Biochemist: The target is an SRPBCC family protein from Winogradskyella: MKFSTEILIRKPLQDVIHKMNNIENKKHWQDGLYKIEHLSGNPGEFGAKIRLTYRFSGQQMEVIETITKQNFPDEFYADYASKGIRNIQENYFKSTKEGDTLWTCVNEYIPTNFLMHAMIVFMPRTYKKQARKYMANFKNFIENGTSVTHA

The starting nanobody, numbered sequentially, is: QVQLQESGGGLVQAGGSLRVSCAASGRTSSIVAMAWFRQAPGKEREFLAAMFRGGSTYYGDSVRGRFTISRDYAKNSVDLQLDGLRPEDTAVYYCAAVLLPGPYFFTEESIYWGQGTQVTVSS

Structure prediction before any mutation:
Amino acid sequence: MKFSTEILIRKPLQDVIHKMNNIENKKHWQDGLYKIEHLSGNPGEFGAKIRLTYRFSGQQMEVIETITKQNFPDEFYADYASKGIRNIQENYFKSTKEGDTLWTCVNEYIPTNFLMHAMIVFMPRTYKKQARKYMANFKNFIENGTSVTHA
Amino acid sequence: QVQLQESGGGLVQAGGSLRVSCAASGRTSSIVAMAWFRQAPGKEREFLAAMFRGGSTYYGDSVRGRFTISRDYAKNSVDLQLDGLRPEDTAVYYCAAVLLPGPYFFTEESIYWGQGTQVTVSS
């Protein structure tokens, strides 16, 4: 399943890229992020791998992020591998006439088992809703200084 | 805070039928799907069927129209009707609840499992 979501961030492109490229900022816009572990490669660069551990309500999830293209300020691609599903994410950025940033995120979800396949087929709007929430959390962080750890 | 209670397993002769039931209690409003799996000794856990919020159903290939998932409103349960049973259907049958997790990825880690109910099919 592949879809696109878009959000306008009322900050200059270089501010957006600076905040997004800093791995330590992830905790401020990714709910439940508990731990970030460097696995291989140079942080923030093509081929870098990190393990992201999320905790919610006594449960724990792990996701392996691999950077598959780093071409800031224009684009940034990452691959997210987790148990039963893989997410291929493409991020595109451009400045507006007003000096703001338009962020377009293209997500592809690739299930590796049958139940996750069924979730994608029967609940596609839930995945899109979560992608929008992800982007909105970043928008709030950069525009308002709002952190999900303090909000 | 979701509890799953499975029932209806047992011993049945080949060609027979059973109905297994799964009741969910606690904070069930976050459940987006209920599913049935099975696991035979020495094999991996196998998907059988799912029922989604809104009533849509989905079936694994291995059951080929022999199993039917349904909701029993009188028992407030999600049931799996097992028809045309064969000895190779002998397994522990697991109920699963798929919850809407936190922020961003539905994974197998967002699945809560019941303890299972044994189904044994004799020749």
């Amino acid at each position: 399943m592949k879809f696109s979501t878009e959000i306008l961030i009322r900050k200059p492109l270089q501010d957006v890229i600076h905040k997004m490229n800093n791995i330590e900022n992830k905790k401020h816009w990714q709910d439940g992020l508990y731990k970030i572990e460097h696995l291989s490669g140079n942080p923030g660069e093509f081929g870098a791998k990190i393990r992201l551990t999320y905790r919610f309500s006594g449960q724990q999830m792990e996701v392996i992020e691999t950077i598959t293209k780093q071409n800031f300020p224009d684009e940034f691609y990452a691959d997210y591998a987790s148990k039963g599903i893989r997410n291929i994410q493409e991020n595109y950025f451009k400045s507006t006439k007003e000096g703001d940033t338009l962020w377009t995120c293209v997500n592809e979800y690739i299930p590796t088992n049958f139940l996750m396949h069924a979730m994608i087929v029967f609940m596609p709007r839930t995945y899109k809703k979560q992608a929008r929430k992800y982007m909105a959390n970043f928008k709030n962080f950069i525009e308002n200084g709002t952190s999900v750890t303090h909000a | 805070q979701v509890q799953l209670q499975e029932s209806g397993g047992g011993l049945v002769q080949a060609g027979g039928s059973l109905r297994v039931s799964c009741a969910a209690s606690g904070r069930t409003s976050s459940i987006v799907a209920m599913a049935w799996f099975r696991q035979a000794p020495g094999k991996e856990r196998e998907f059988l069927a799912a029922m989604f919020r809104g009533g849509s159903t989905y079936y694994g290939d291995s059951v080929r129209g022999r199993f039917t998932i349904s909701r029993d409103y009188a028992k407030n349960s999600v049931d799996l009707q097992l028809d045309g049973l064969r000895p190779e259907d002998t397994a522990v049958y697991y109920c699963a609840a798929v919850l809407l997790p936190g922020p961003y990825f539905f994974t197998e880690e967002s699945i809560y499992w019941g303890q299972g109910t044994q189904v044994t099919v004799s020749s």

Structural biologist: Every structure and effect here is predicted, and none rests on binding measurements.

Biochemist: The first mutant has phenylalanine in place of Pro101, tyrosine in place of Gly102 and proline in place of Phe106, all in the nanobody's CDR3. What happens?

Structural biologist: The starting design has no reliable placement, so its contacts are unknown. The modelled interface improves, making this mutant the parent for further substitutions. Phe101 rests on the target's Phe56, Ser57 and Gln59, and Tyr102 on its Lys133. Pro106 meets target Met119, and its backbone hydrogen-bonds to Tyr127. No single substitution can take the credit.

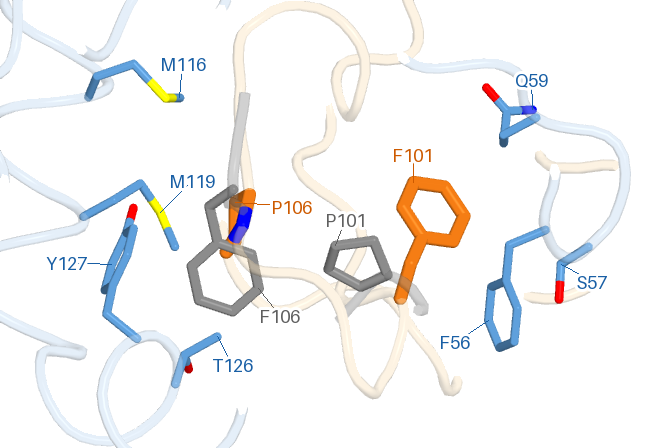
Proline in place of Phe106 and phenylalanine in place of Pro101 (old gray, new orange), near target Phe56, Gln59, Met119 and Tyr127 (blue). Only one of the repeated predictions is pictured each time, with dashes for its possible hydrogen bonds; the discussion ignores those that don't recur across predictions.

Biochemist: What about proline in place of Phe52, in CDR2?

Structural biologist: Phe52 lies against the target's Ala118, Met119, Phe122 and Met123. Predicted affinity rises, and proline is kept. It only grazes target Phe122, but the binder shifts, bringing its Ala33 onto Phe122 and Met123. Removing the aromatic ring may let that helix settle closer.

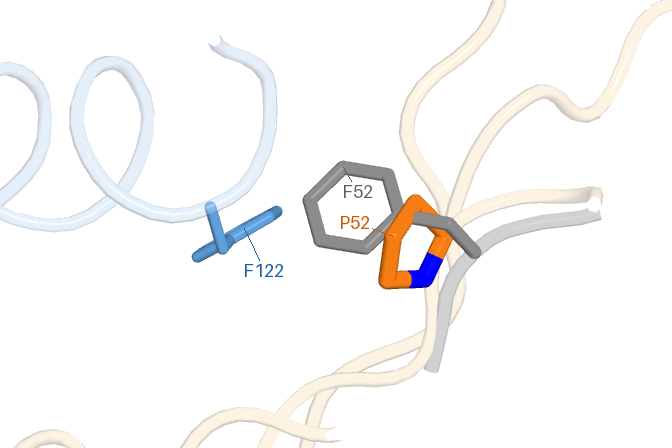
Proline in place of Phe52 beside target Phe122, with the old binder overlaid on the new pose.

Biochemist: And phenylalanine in place of Pro52, glycine in place of Tyr102 and phenylalanine in place of Pro106?

Structural biologist: In the parent, Pro52 and Tyr102 skim the target's Phe122 and Phe56, respectively, while Pro106 touches its Met123, Thr126 and Tyr127. Predicted binding is greatly reduced, so the parent stays. Gly102 gains a backbone hydrogen bond to target Gln130, but position 106 loses its bond to Tyr127. Phe52 covers target Phe122, apparently displacing the binder's Ala33 and Ala50.

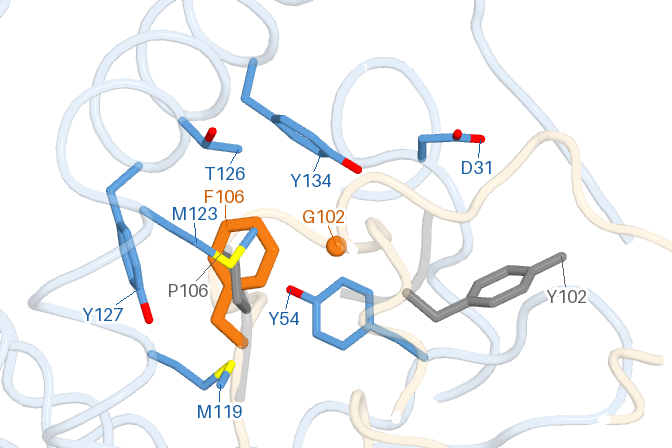
Phenylalanine in place of Pro106 and glycine in place of Tyr102, with target Asp31, Met123, Thr126 and Tyr127.

Biochemist: In CDR1, what does asparagine in place of Arg27 do?

Structural biologist: Arg27 hydrogen-bonds to Ser57 in a target loop. Predicted binding is essentially unchanged, and arginine stays. Asparagine makes the same bond, so the charge seems dispensable.

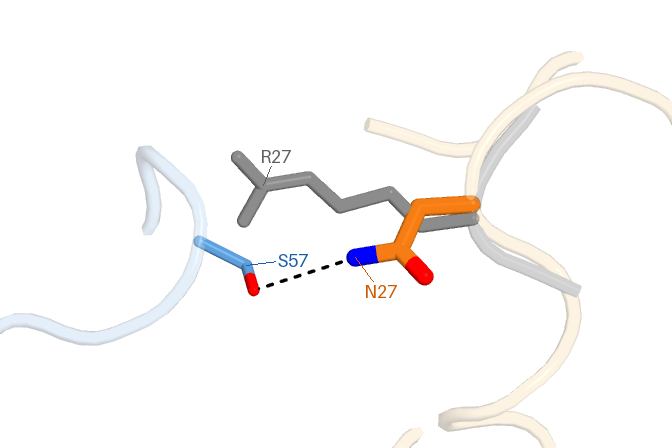
Asparagine in place of Arg27, beside target Ser57.

Biochemist: Suppose glycine in place of Tyr102 comes alone?

Structural biologist: Tyr102 has just that glancing contact with target Phe56. The predicted effect is positive, and this becomes the parent. Gly102 hydrogen-bonds through its backbone to target Gln130, perhaps helped by glycine's flexibility. The earlier triple mutant therefore probably suffers from its phenylalanine at 52, at 106, or both.

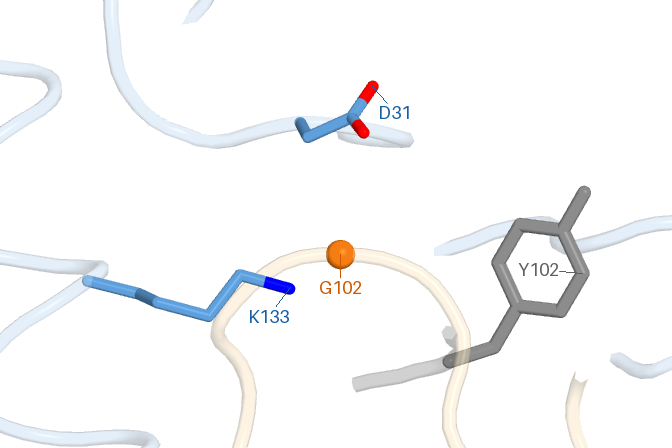
Glycine in place of Tyr102 near target Asp31 and Lys133, with the old binder overlaid on the new pose.

Biochemist: How about valine in place of Tyr58, in CDR2, with aspartate in place of Glu108, in CDR3?

Structural biologist: Tyr58 covers the target's Val121 and Phe122. Glu108 pairs backbones with target Lys83, hydrogen-bonds to Asn113 and lies along Leu115 and Met116. The modelled interface deteriorates sharply, and both are dropped. The hydrogen bonds survive, but Val58 misses the target's Val121 and Asp108 misses its Leu115 and Met116. Either shortening could cost nonpolar contact.

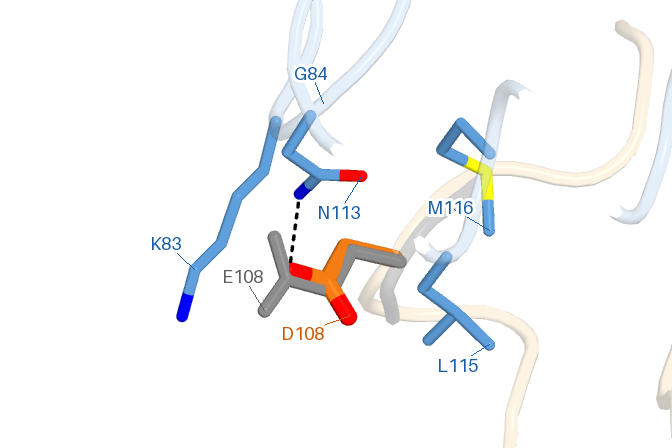
Aspartate in place of Glu108, among target Lys83, Asn113, Leu115 and Met116.

Biochemist: Take tryptophan in place of Ala50, in CDR2, with valine in place of Phe101.

Structural biologist: Ala50 sits against target Phe122, and Phe101 against target Phe56 and Ser57. This pair is predicted to impair binding severely and is discarded. Trp50 hydrogen-bonds to the backbone of target Phe122, yet the binder's Ala33, Val98 and Phe47 each lose a contact with that helix. Val101 retains only target Phe56. Crowding at 50 and lost coverage at 101 are both plausible causes.

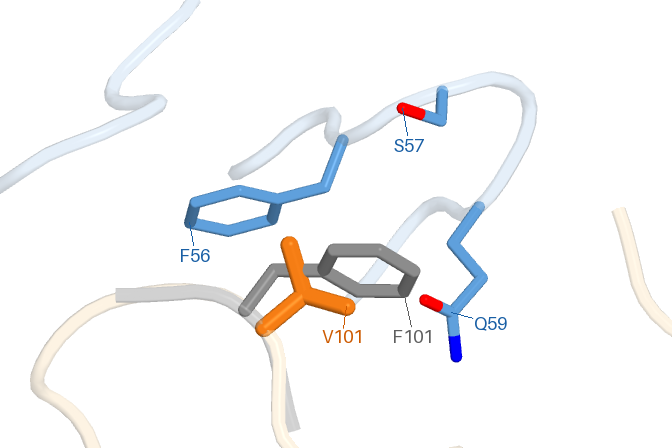
Valine in place of Phe101, near target Phe56, Ser57 and Gln59.

Biochemist: What of isoleucine in place of Ala50, by itself?

Structural biologist: Again the alanine starts against target Phe122. Predicted affinity falls, so alanine remains. Ile50 reaches target Met123 too, but the binder's Ala33 and Val98 lose Phe122. As with tryptophan, extra bulk seems to keep the target's ring from nestling among several binder residues.

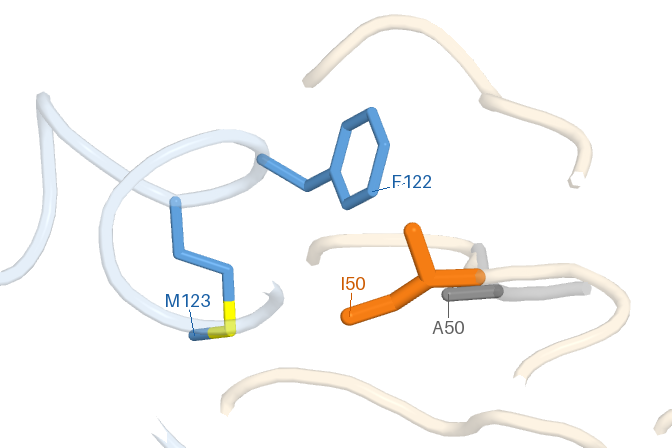
Isoleucine in place of Ala50, against target Phe122 and Met123.

Biochemist: And phenylalanine in place of Tyr112, in CDR3?

Structural biologist: Tyr112 leans on Gln59 in a target strand. The predicted effect is neutral, and the parent stands. Phenylalanine keeps that contact, suggesting the hydroxyl adds little.

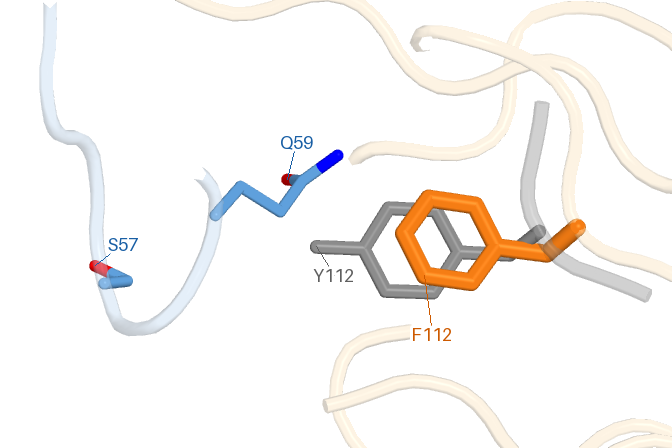
Phenylalanine in place of Tyr112, near target Ser57 and Gln59.

Biochemist: Consider leucine in place of Pro106 with glycine in place of Tyr112.

Structural biologist: Pro106 touches the target's Thr126 and Tyr127, with a backbone bond to the latter, and Tyr112 touches its Gln59. Predicted affinity falls steeply, and neither is kept. Leu106 preserves those contacts and adds target Met123, while Gly112 almost loses Gln59. Trading a rigid proline and an aromatic ring for flexible residues may loosen CDR3, though their shares are unclear.

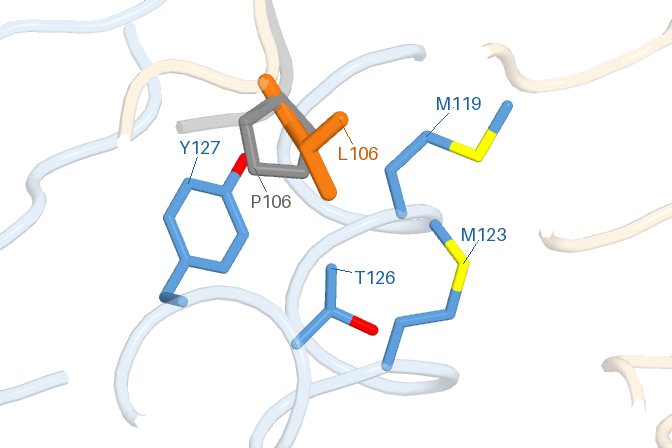
Leucine in place of Pro106, with target Met119, Met123, Thr126 and Tyr127.

Biochemist: What follows from arginine in place of Pro52 and histidine in place of Phe101?

Structural biologist: Pro52 brushes target Phe122, and Phe101 lies on target Phe56 and Ser57. Predicted binding stays about level, and the parent is retained. Arg52 hydrogen-bonds to the backbone of target Phe122, while His101 keeps Phe56 and bonds to Gln59. Position 52 evidently need not be small, and another ring may serve at 101, although opposing effects could cancel.

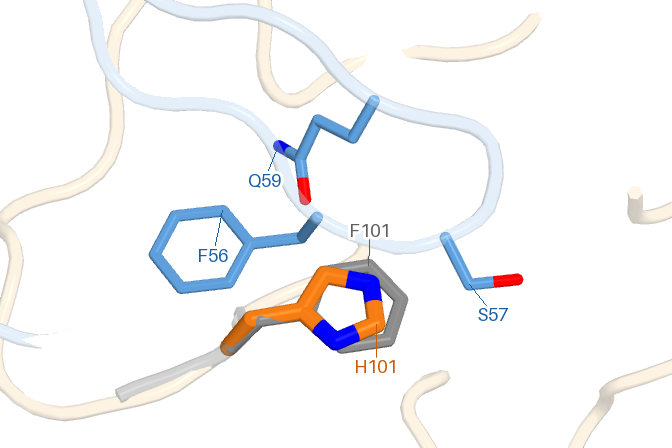
Histidine in place of Phe101, near target Phe56, Ser57 and Gln59.

Biochemist: How does isoleucine in place of Phe105, in CDR3, fare?

Structural biologist: Phe105 spans the target's strand residues Ile85, Asn87 and Tyr109 and its helical Tyr127. The modelled interface deteriorates, so phenylalanine stays. Isoleucine reaches only the tyrosines, suggesting this site needs a broad ring as well as hydrophobicity.

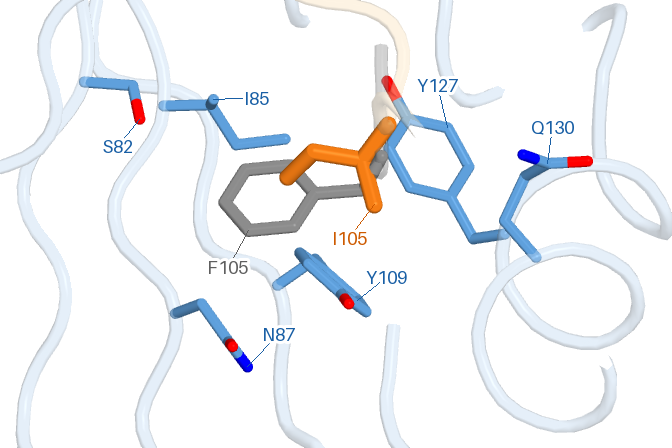
Isoleucine in place of Phe105, among target Ile85, Asn87, Tyr109 and Tyr127.

Biochemist: And proline in place of Glu109, in the same loop?

Structural biologist: Glu109 touches the target's Met61 and Lys83, and hydrogen-bonds to its Gln59 and the backbone of its Glu62. The predicted effect is strongly negative, leaving the parent as it is. The binder shifts, and Pro109 lands on target Leu115 and Met119 with those bonds gone. Proline lacks both a backbone NH and a polar side chain, which probably explains their loss.

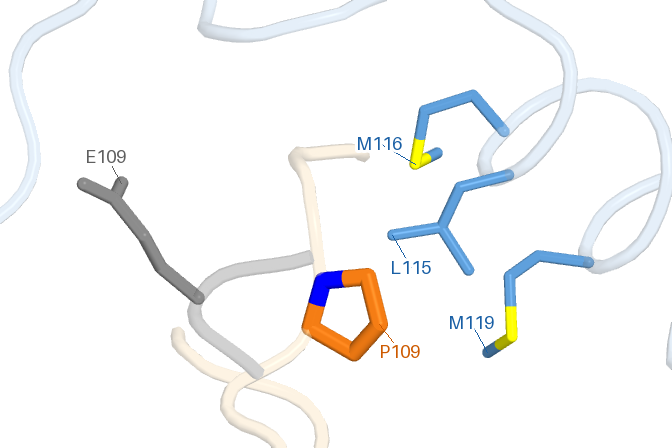
Proline in place of Glu109 near target Leu115, Met116 and Met119, with the old binder overlaid on the new pose.

Biochemist: What about serine in place of Pro103 and leucine in place of Ile111, both in CDR3?

Structural biologist: Pro103 rests on the target's Asp31, Lys133 and Tyr134, and Ile111 on its Leu115 and Met119. Predicted binding is improved, giving a new parent. Ser103 hydrogen-bonds to target Asp31 through both backbone and side chain, and also to Asn137. Leu111 keeps the same partners. Serine's fit to this polar patch is the likelier cause, but neither substitution appears alone.

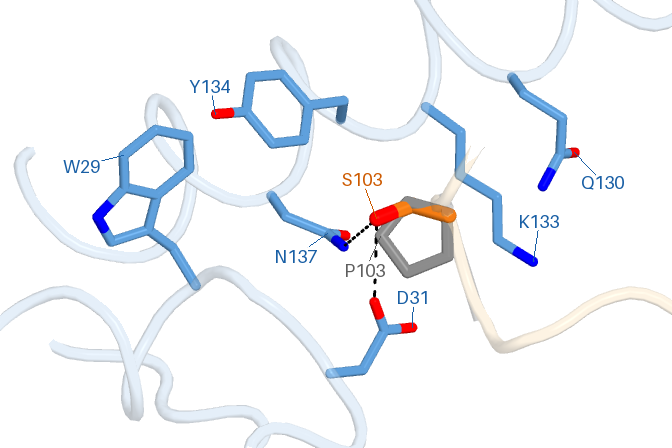
Serine in place of Pro103, among target Asp31, Lys133, Tyr134 and Asn137.

Biochemist: Then glutamate in place of Ser103 with methionine in place of Leu111?

Structural biologist: Ser103 holds those bonds to target Asp31 and Asn137, and Leu111 contacts target Leu115 and Met119. Predicted affinity falls a long way, so the parent stays. Met111 keeps its neighbors, but Glu103 loses the bonds and scarcely reaches target Phe56 and Gln130. A longer, negative side chain probably fits poorly beside the target's Asp31, though methionine may contribute.

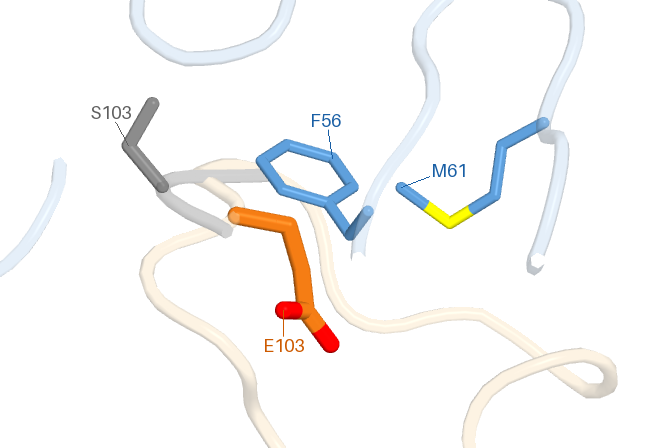
Glutamate in place of Ser103 near target Phe56 and Met61, with the old binder overlaid on the new pose.

Biochemist: And aspartate in place of both Phe101 and Glu108?

Structural biologist: Phe101 now covers the target's Phe56, Gln59, Gln60 and Met61. Glu108 still bonds to its Lys83 and Asn113 and touches Leu115 and Met116. The pair is predicted to impair binding and is set aside. Asp101 keeps only target Phe56, and Asp108 loses Leu115. Short, charged side chains likely cover these partly greasy surfaces poorly, though either could be responsible.

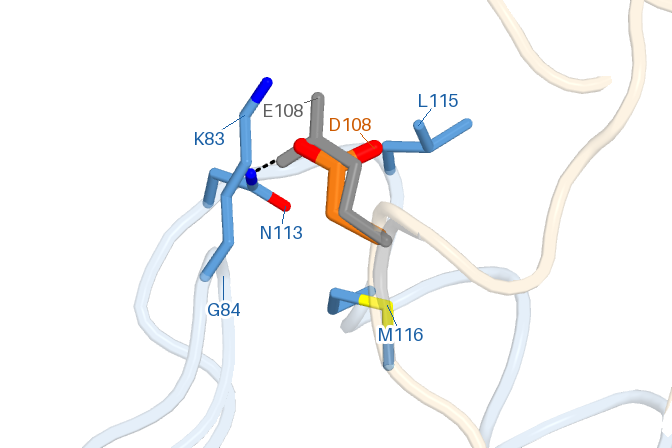
Aspartate in place of Glu108, with target Lys83, Asn113, Leu115 and Met116.

Biochemist: Which design is best overall?

Structural biologist: The one carrying Pro52, Phe101, Ser103, Pro106 and Leu111, with the original Gly102 restored. Its modelled interface is confident and far improved over the start. Its sequence is: QVQLQESGGGLVQAGGSLRVSCAASGRTSSIVAMAWFRQAPGKEREFLAAMPRGGSTYYGDSVRGRFTISRDYAKNSVDLQLDGLRPEDTAVYYCAAVLLFGSYFPTEESLYWGQGTQVTVSS

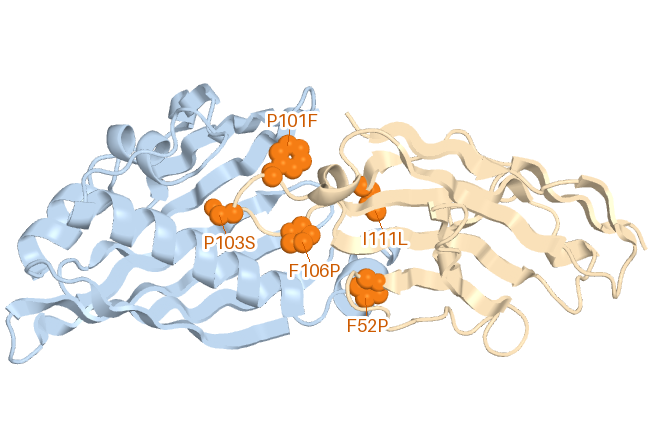
The final complex, with the target pale blue, the binder pale orange and side chains differing from the start as orange spheres.

Biochemist: So what does this target want from a binder?

Structural biologist: The predictions favor a nonpolar cradle for the target's Phe122, formed by binder residues including Ala33, Phe47, Ala50, Tyr58 and Val98, with position 50 small. CDR3 carries much of the rest. It does best with a ring at 101 against target Phe56, glycine at 102 by Gln130, a small hydrogen-bonding residue at 103 by Asp31 and Asn137, and phenylalanine at 105 between the target's strands and Tyr127. The favored design also has Tyr104 on target Tyr54 and Met61, proline at 106 by Tyr127, glutamates at 108 and 109 around Lys83, and leucine at 111 on Leu115 and Met119.

The predictions argue against bulk at binder position 50, phenylalanine at 52, tyrosine at 102, isoleucine at 105 and proline at 109. Acidic residues at 101 or 103 and shorter ones at 58 or 108 also look unfavorable, though that evidence comes only from combined substitutions.